The binder covers a patch of helices and strand edge on a bacterial protein containing a ribosomal protein L7Ae/L30e/S12e/Gadd45 domain. On this surface, nonpolar side chains lie among polar and charged ones.

The target's sequence: MTNELNNFLHLLKRSGHYRFGADYLRESNARKIALVLTSDDLSEYTKTKVNNFTLAHNIAQFDVPANIMSMLYPGKTIKVLVVTNHQSAQKIANLMKEGN

The binder is a nanobody of 123 residues, whose framework carries three loops, CDR1, CDR2 and CDR3.

Its starting sequence: DVQLVESGGGLVQPGGSLRLSCAASGFTVIDNQMGWFRQAPGKEREFIGGIMPNSDKAYYAVSVKGRFTISRDNSKNTLYLQMNSLRPEDTAVYYCAALIYDPSRGYRFEIYWGQGTLVTVSS

Computed backbone of the complex, before any changes:
């Protein structure tokens, strides 16, 4: 994952275009969800539930290193980050694909 | 053109093993979110497990955990499902799925499905 992605996630944090946690991944919210980031240390049970939801609703999902998630939100145990703005999601998706 | 072609299905006895393949074209399996689903007669499609872009870590539904393994071979652009300790209740049509970025429509991801491969577990 590039430094550019890390910098953008910090900008996203300031914008408010996000939600925390897998509990937000509900049918009633599906249209508001543009992209999901999961920490690579997320429990297998939760990752599976998230993956089922994202595949079923055509929502992009990417793993990010656990240290990136922990540094983004110090003092919180955040393992699922829900991006709710399409332009922000597009930038993240492009950065994730460029890193390959 | 995005295409997913499943193969490897067949008849197997309980306790047996099969390996399903999902040959991909039009995208790279490493770069895209992919998963396996199955549908038994008269039932809704069931999510079996998935694998994330740029990760070799796969995740499984409780019903298959410990018995099934998802993997990729990037050189063959193919996703696999290794099924061990098969049971009659694993009888289903198995589908591979991929979530693919469609840049022609702005920020768009579309799910693509293979045609499925039948697995029958019967004594």
């Amino acid at each position: 994952m590039t430094n550019e992605l890390n910098n953008f996630l910090h900008l996203l944090k300031r914008s408010g275009h996000y939600r925390f946690g897998a509990d937000y991944l509900r049918e009633s919210n599906a249209r508001k969800i543009a992209l999901v980031l999961t920490s690579d240390d997320l429990s297998e049970y939760t990752k599976t539930k998230v993956n089922n939801f994202t595949l079923a609703h055509n929502i992009a999902q990417f793993d990010v290193p656990a240290n990136i998630m922990s540094m983004l939100y110090p003092g919180k145990t955040i393992k699922v980050l829900v991006v709710t703005n399409h332009q922000s999601a597009q930038k993240i998706a492009n950065l994730m694909k460029e890193g390959n | 053109d995005v295409q997913l072609v499943e193969s490897g299905g067949g008849l197997v006895q309980p306790g047996g093993s099969l390996r399903l393949s999902c040959a991909a074209s039009g995208f790279t399996v490493i770069d895209n979110q992919m998963g396996w689903f199955r549908q038994a007669p008269g039932k809704e499609r069931e999510f079996i497990g998935g694998i994330m872009p740029n990760s070799d870590k796969a995740y499984y539904a409780v019903s298959v955990k410990g018995r099934f393994t998802i993997s990729r071979d990037n050189s063959k652009n193919t996703l696999y499902l290794q099924m061990n300790s098969l049971r009659p209740e694993d009888t289903a049509v198995y589908y591979c799925a991929a979530l693919i970025y469609d840049p022609s429509r702005g920020y768009r991801f579309e799910i693509y499905w293979g045609q499925g491969t039948l697995v029958t577990v019967s004594s």

All structures and binding outcomes here are computed predictions, not measurements. Each design is made from, and compared with, the best so far, called the working design. Replacements are always in the binder.

Q: What happens to binding after M52K and K57A, both in CDR2?

A: It is predicted to go down. Binder M52 rests against target Q61, while K57 has no steady partner. The variant cannot be placed reliably. A charge at 52 may be unwelcome, but the two replacements cannot be separated.

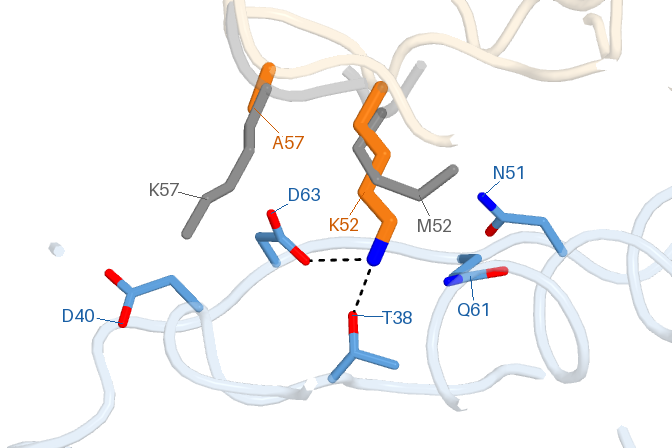
M52K and K57A near target D40, Q61 and D63, with old side chains gray, new ones orange and target residues blue. In every panel, a dashed line is a polar contact in that particular model; a bond that most other predictions lack is treated as absent in the text.

Q: Does Y107W, in CDR3, compromise binding?

A: Yes, the prediction is worse. The tyrosine hydrogen-bonds to the backbone of target A34 and fits against A34, H86, A89 and Q90. Tryptophan is bulkier and lacks the hydroxyl, which may be why no dependable pose emerges.

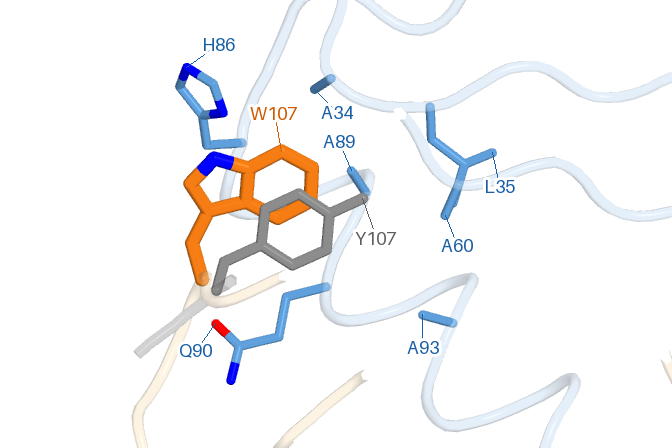
Y107W among target A34, H86, A89 and Q90.

Q: How would you characterise the effect of Y107Q?

A: Unfavourable: predicted binding suffers. Glutamine can form hydrogen bonds, but has no ring to lay against the target helix bearing H86, A89 and Q90. That explanation is tentative, because the variant's placement is uncertain.

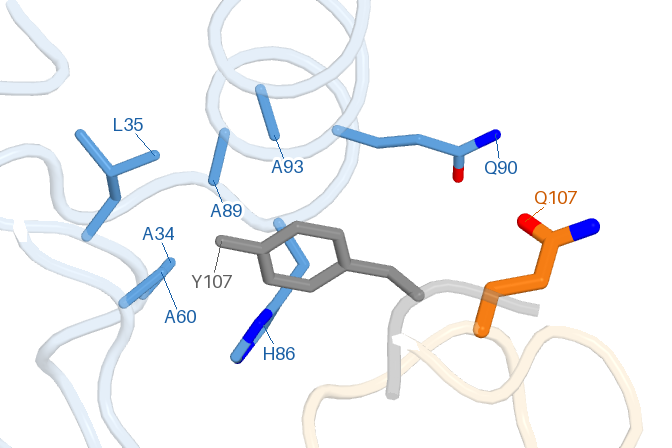
Y107Q beside target A34, H86, A89 and Q90.

Q: Can you tell whether L99F with I111L, in CDR3, damages the interface?

A: Yes, modelled binding suffers. Binder L99 lies against target N58 and I59, and binder I111 against target L55 and N58. Both replacements stay nonpolar, so shape may be the problem, though without a trustworthy pose neither can be singled out.

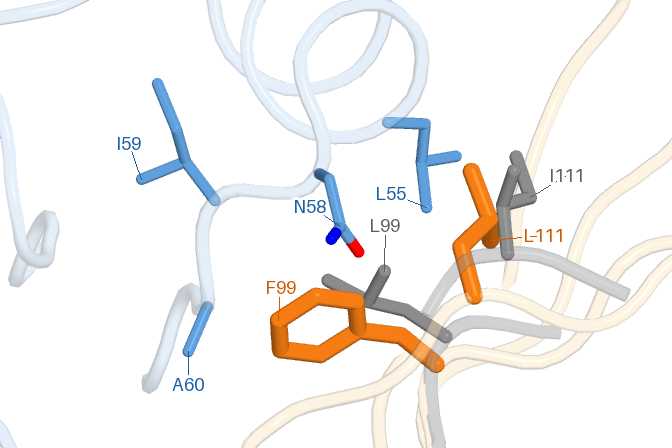
L99F and I111L near target L55, N58 and I59.

Q: In what direction, if any, does Q33Y in CDR1 move binding?

A: Downward, by prediction. The glutamine hydrogen-bonds to target T54 and the backbone of Q61, and touches L55. A large ring probably fits poorly where that amide sits, although the new contacts are unresolved.

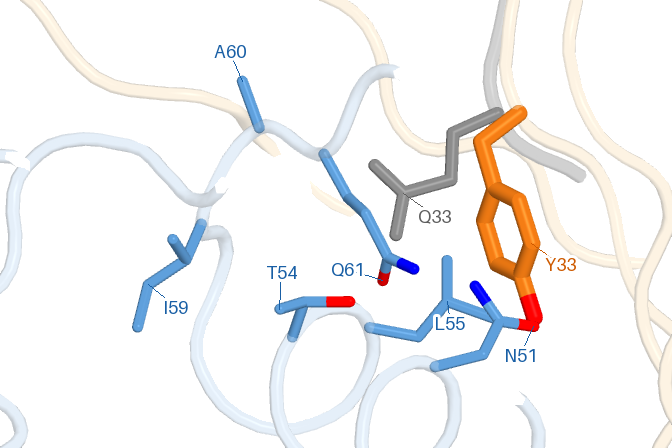
Q33Y, laid onto the earlier design's pose, near target T54, L55 and Q61.

Q: Would N54Y, in CDR2, make this a worse binder or a better one?

A: Far better, in the model. The asparagine hydrogen-bonds to target N100, whereas tyrosine spreads across target F62, M96, K97 and N100. Covering this largely nonpolar patch plausibly outweighs the lost bond and a lost contact between binder F109 and target A93. This becomes the working design.

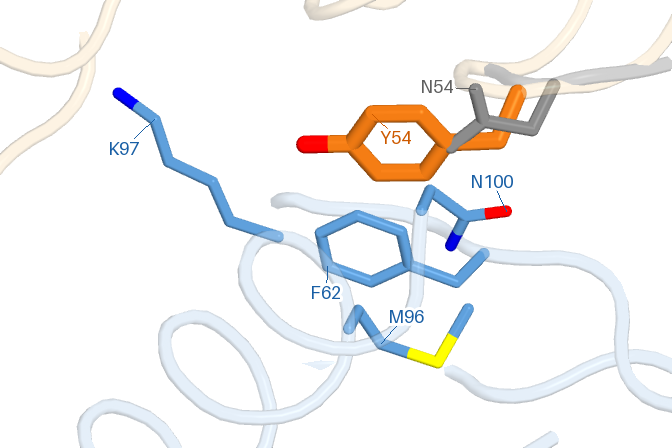
N54Y with target F62, M96, K97 and N100.

Q: Is binding up, down or flat after Y107G?

A: Predicted binding is down. Glycine only grazes target Q90, giving up the bond to A34 and the ring's packing. Binder Y101 now leans on target Q90, apparently without making up the difference.

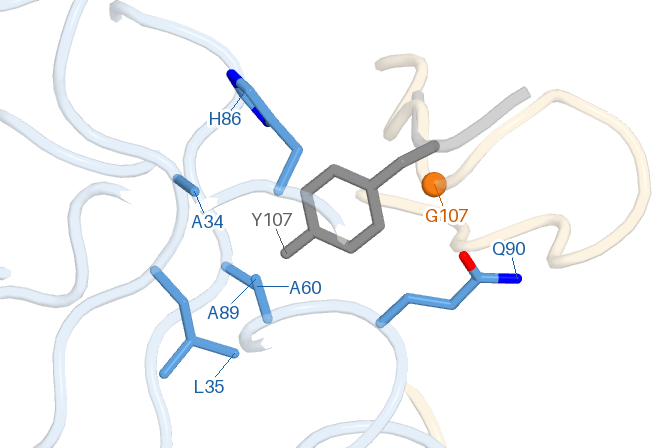
Y107G near target A34, H86, A89 and Q90.

Q: Does Q33N compromise binding relative to the working design?

A: No, it is predicted to roughly match it. The shorter amide keeps the bond to target Q61's backbone, trading T54 and L55 for A60. Elsewhere, binder K57 gains a salt bridge to target E44, while framework contacts with target T48 are lost. These shifts may cancel. The working design keeps Q33.

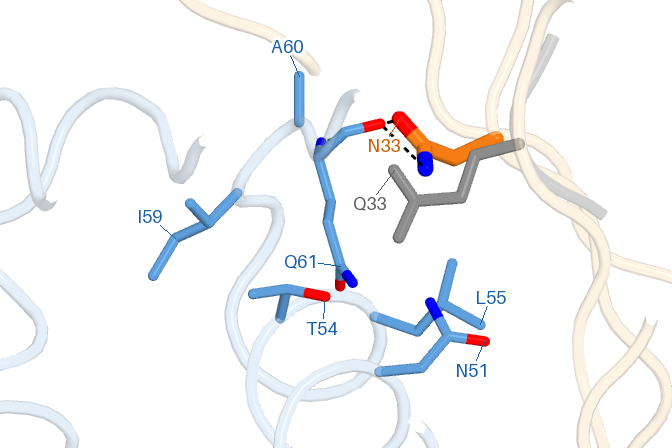
Q33N beside target T54, L55, A60 and Q61.

Q: What is the effect of Y54I?

A: Unfavourable: computed binding weakens. Isoleucine touches target N100 but loses F62, M96 and K97, although binder D31 gains a hydrogen bond to N100. Being nonpolar seems insufficient here without the ring's reach.

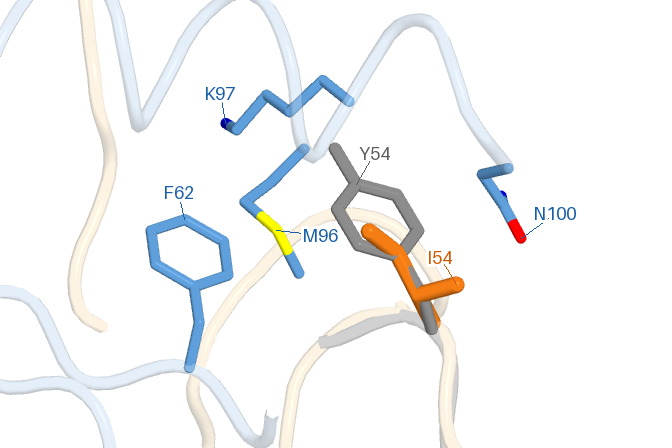
Y54I facing target F62, M96, K97 and N100.

Q: Does Y107F damage the interface?

A: Yes, binding is expected to suffer. Phenylalanine still meets target A89 and Q90 and adds A93, but loses A34 and H86. Only the hydroxyl has been removed, suggesting that its bond to the A34 backbone holds the ring in place.

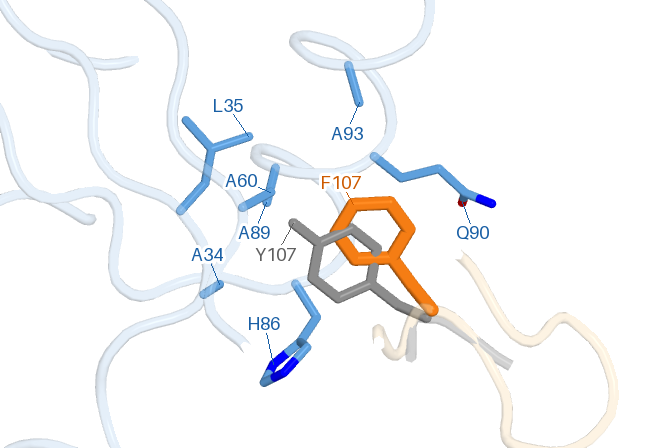
Y107F among target A34, H86, A89, Q90 and A93.

Q: Which way do Y59I in CDR2 and F109Y in CDR3 move binding?

A: Upward, by prediction. Binder Y59 touches target E44 and K47 and hydrogen-bonds to D63. Isoleucine gives up that bond but adds target T48 and N51, perhaps fitting the helix more closely. Binder position 109 stays against target A60, and binder Y101 gains packing against target Q90. Neither replacement can take sole credit, and both enter the working design.

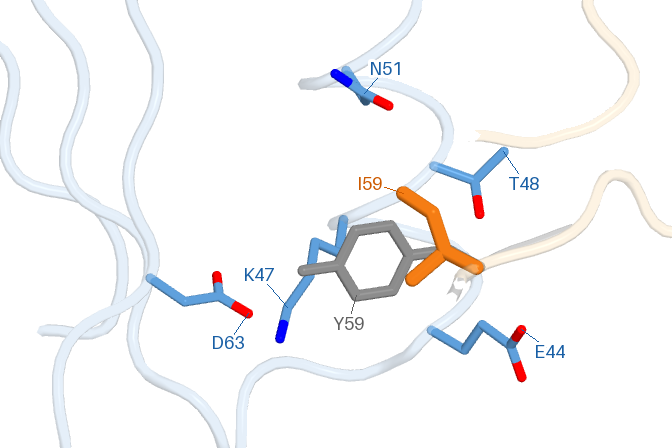
Y59I with target E44, K47, T48, N51 and D63.

Q: Would M52L make binding worse or better?

A: Better, as modelled. Methionine contacts target N51 and Q61, while leucine contacts Q61 and D63, and binder I111 settles against target N58. The branched, less flexible side chain may sit more snugly on the strand. L52 is carried forward.

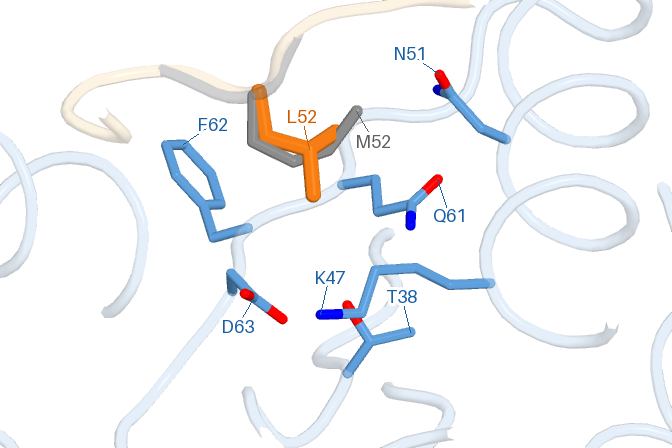
M52L near target N51, Q61 and D63.

Q: Where does binding go after I51Q and Y54S, both in CDR2?

A: Down, in the prediction. Binder position 51 only brushes target N51 either way. Serine at 54 keeps target F62 and bonds to the backbone of D63, but abandons M96, K97 and N100. The missing ring is the likelier cause, though I51Q may contribute.

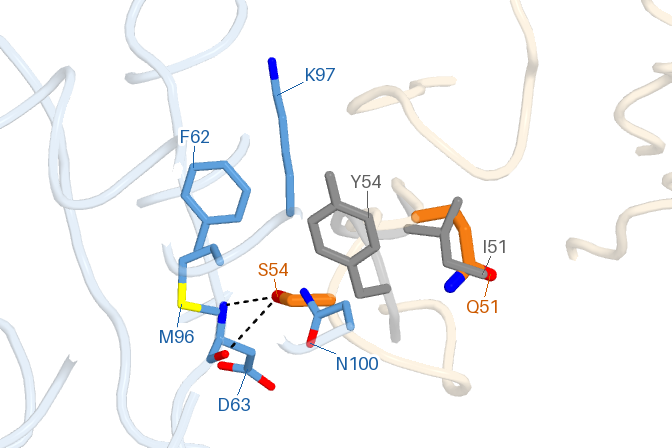
Y54S and I51Q with target F62, D63, M96, K97 and N100.

Q: Does A58K in CDR2, paired with Y107F, compromise binding?

A: Yes, modelled binding is poorer. Binder position 58 scarcely reaches target E44 in either form, while F107 retains only target Q90. Binder I59 and Y60 also lose contacts with E44, and binder K57 approaches the like charge of target K47. The result agrees with that for Y107F alone.

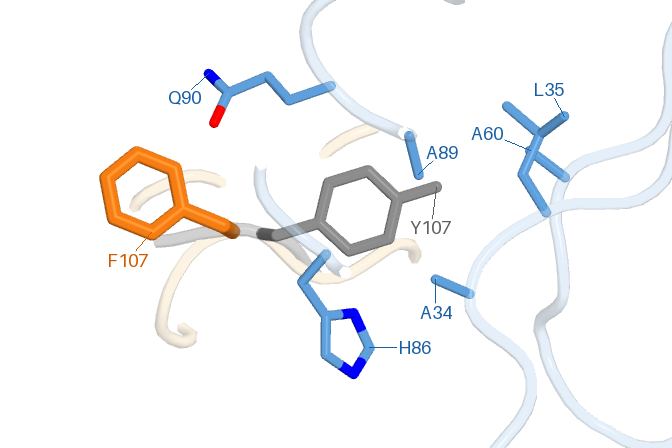
Y107F beside target A34, H86, A89 and Q90.

Q: How would you describe the effect of L52Q?

A: Unfavourable: predicted binding falls. Glutamine keeps leucine's contacts with target Q61 and D63 and even adds a hydrogen bond to N51, so the contacts alone do not explain it. Stripping water from the amide may cost more than that bond returns.

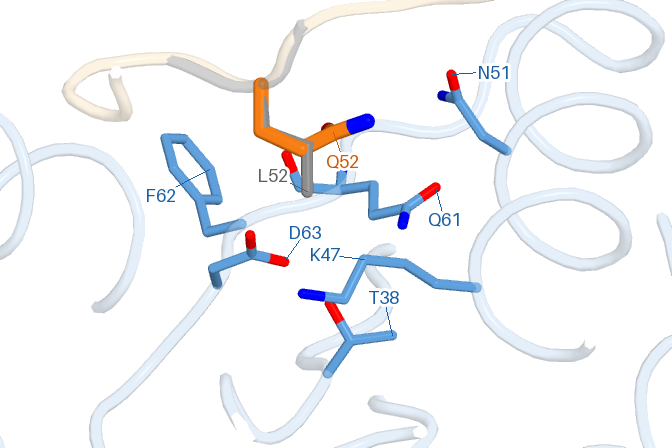
L52Q near target N51, Q61 and D63.

Q: Can you say whether L99Y harms the interface?

A: Yes, predicted binding is far worse. Leucine sits against target N58 and I59, but tyrosine meets L55 instead, and the whole binder shifts. Binder Q33 loses its bonds to target T54 and Q61, and new bonds from binder Q33 and R108 do not compensate. The ring is probably too large for this site.

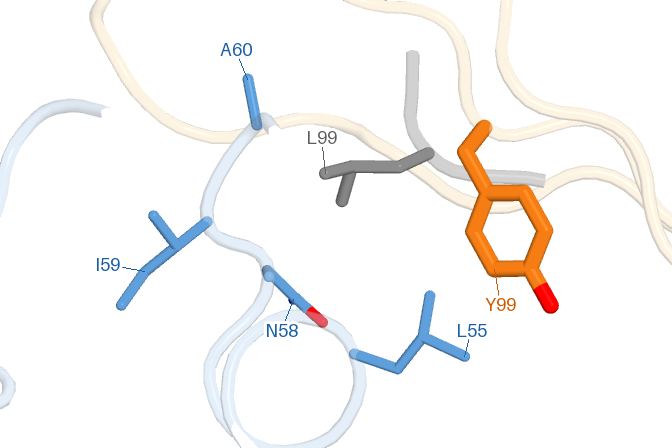
L99Y with target L55, N58, I59 and A60.

Q: In what direction does Q33I together with Y107F move binding?

A: Sharply downward, by prediction, and no reliable arrangement remains. The replacements remove the groups that hydrogen-bond to target T54 and the backbones of Q61 and A34. Losing both anchors may explain the size of the drop, though Q33I is not tested alone.

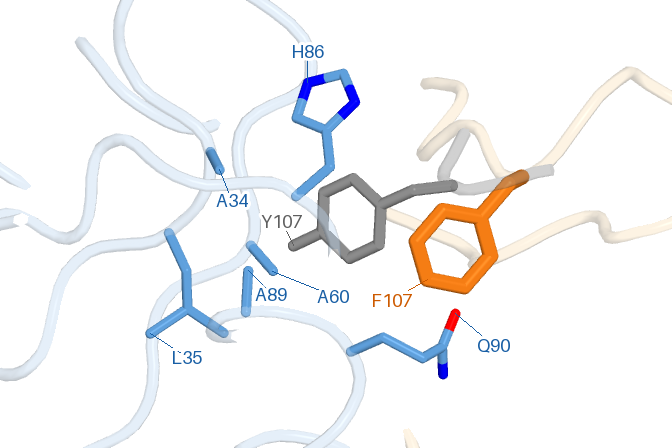
Y107F, laid onto the earlier design's pose, near target A34, H86, A89 and Q90.

The best design overall carries M52L, N54Y, Y59I and F109Y. Its interface is modelled with confidence, and it is predicted to bind far better than the start.

Its sequence: DVQLVESGGGLVQPGGSLRLSCAASGFTVIDNQMGWFRQAPGKEREFIGGILPYSDKAIYAVSVKGRFTISRDNSKNTLYLQMNSLRPEDTAVYYCAALIYDPSRGYRYEIYWGQGTLVTVSS

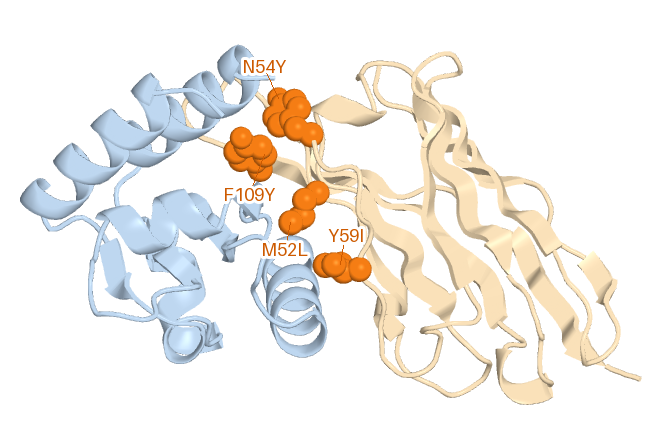
The final complex, with the target pale blue, the binder pale orange and side chains that differ from the start as orange spheres.

So what does this target want from a binder? The predictions favor tyrosine at two positions: 54, where the ring covers target F62, M96 and K97, and 107, where it combines helix packing with a bond to the backbone of target A34. At binder position 33 they favor an amide, glutamine or asparagine, that reaches the backbone of target Q61.

Between these anchors they favor medium-sized nonpolar side chains: binder L52 on the target strand, L99 and I111 around target N58, and I59 along the helix bearing target T48, though I59 is tested only alongside Y109. The binder's framework adds F37 and F47 against target L55, and a salt bridge from K65 to target E44, none of them varied here.

The predictions disfavor a smaller residue at 54, any tested substitute at 107, a polar side chain at 52, and an aromatic ring at 33 or 99. They also suggest that an added hydrogen bond need not help when it comes at the price of a well-fitted nonpolar surface.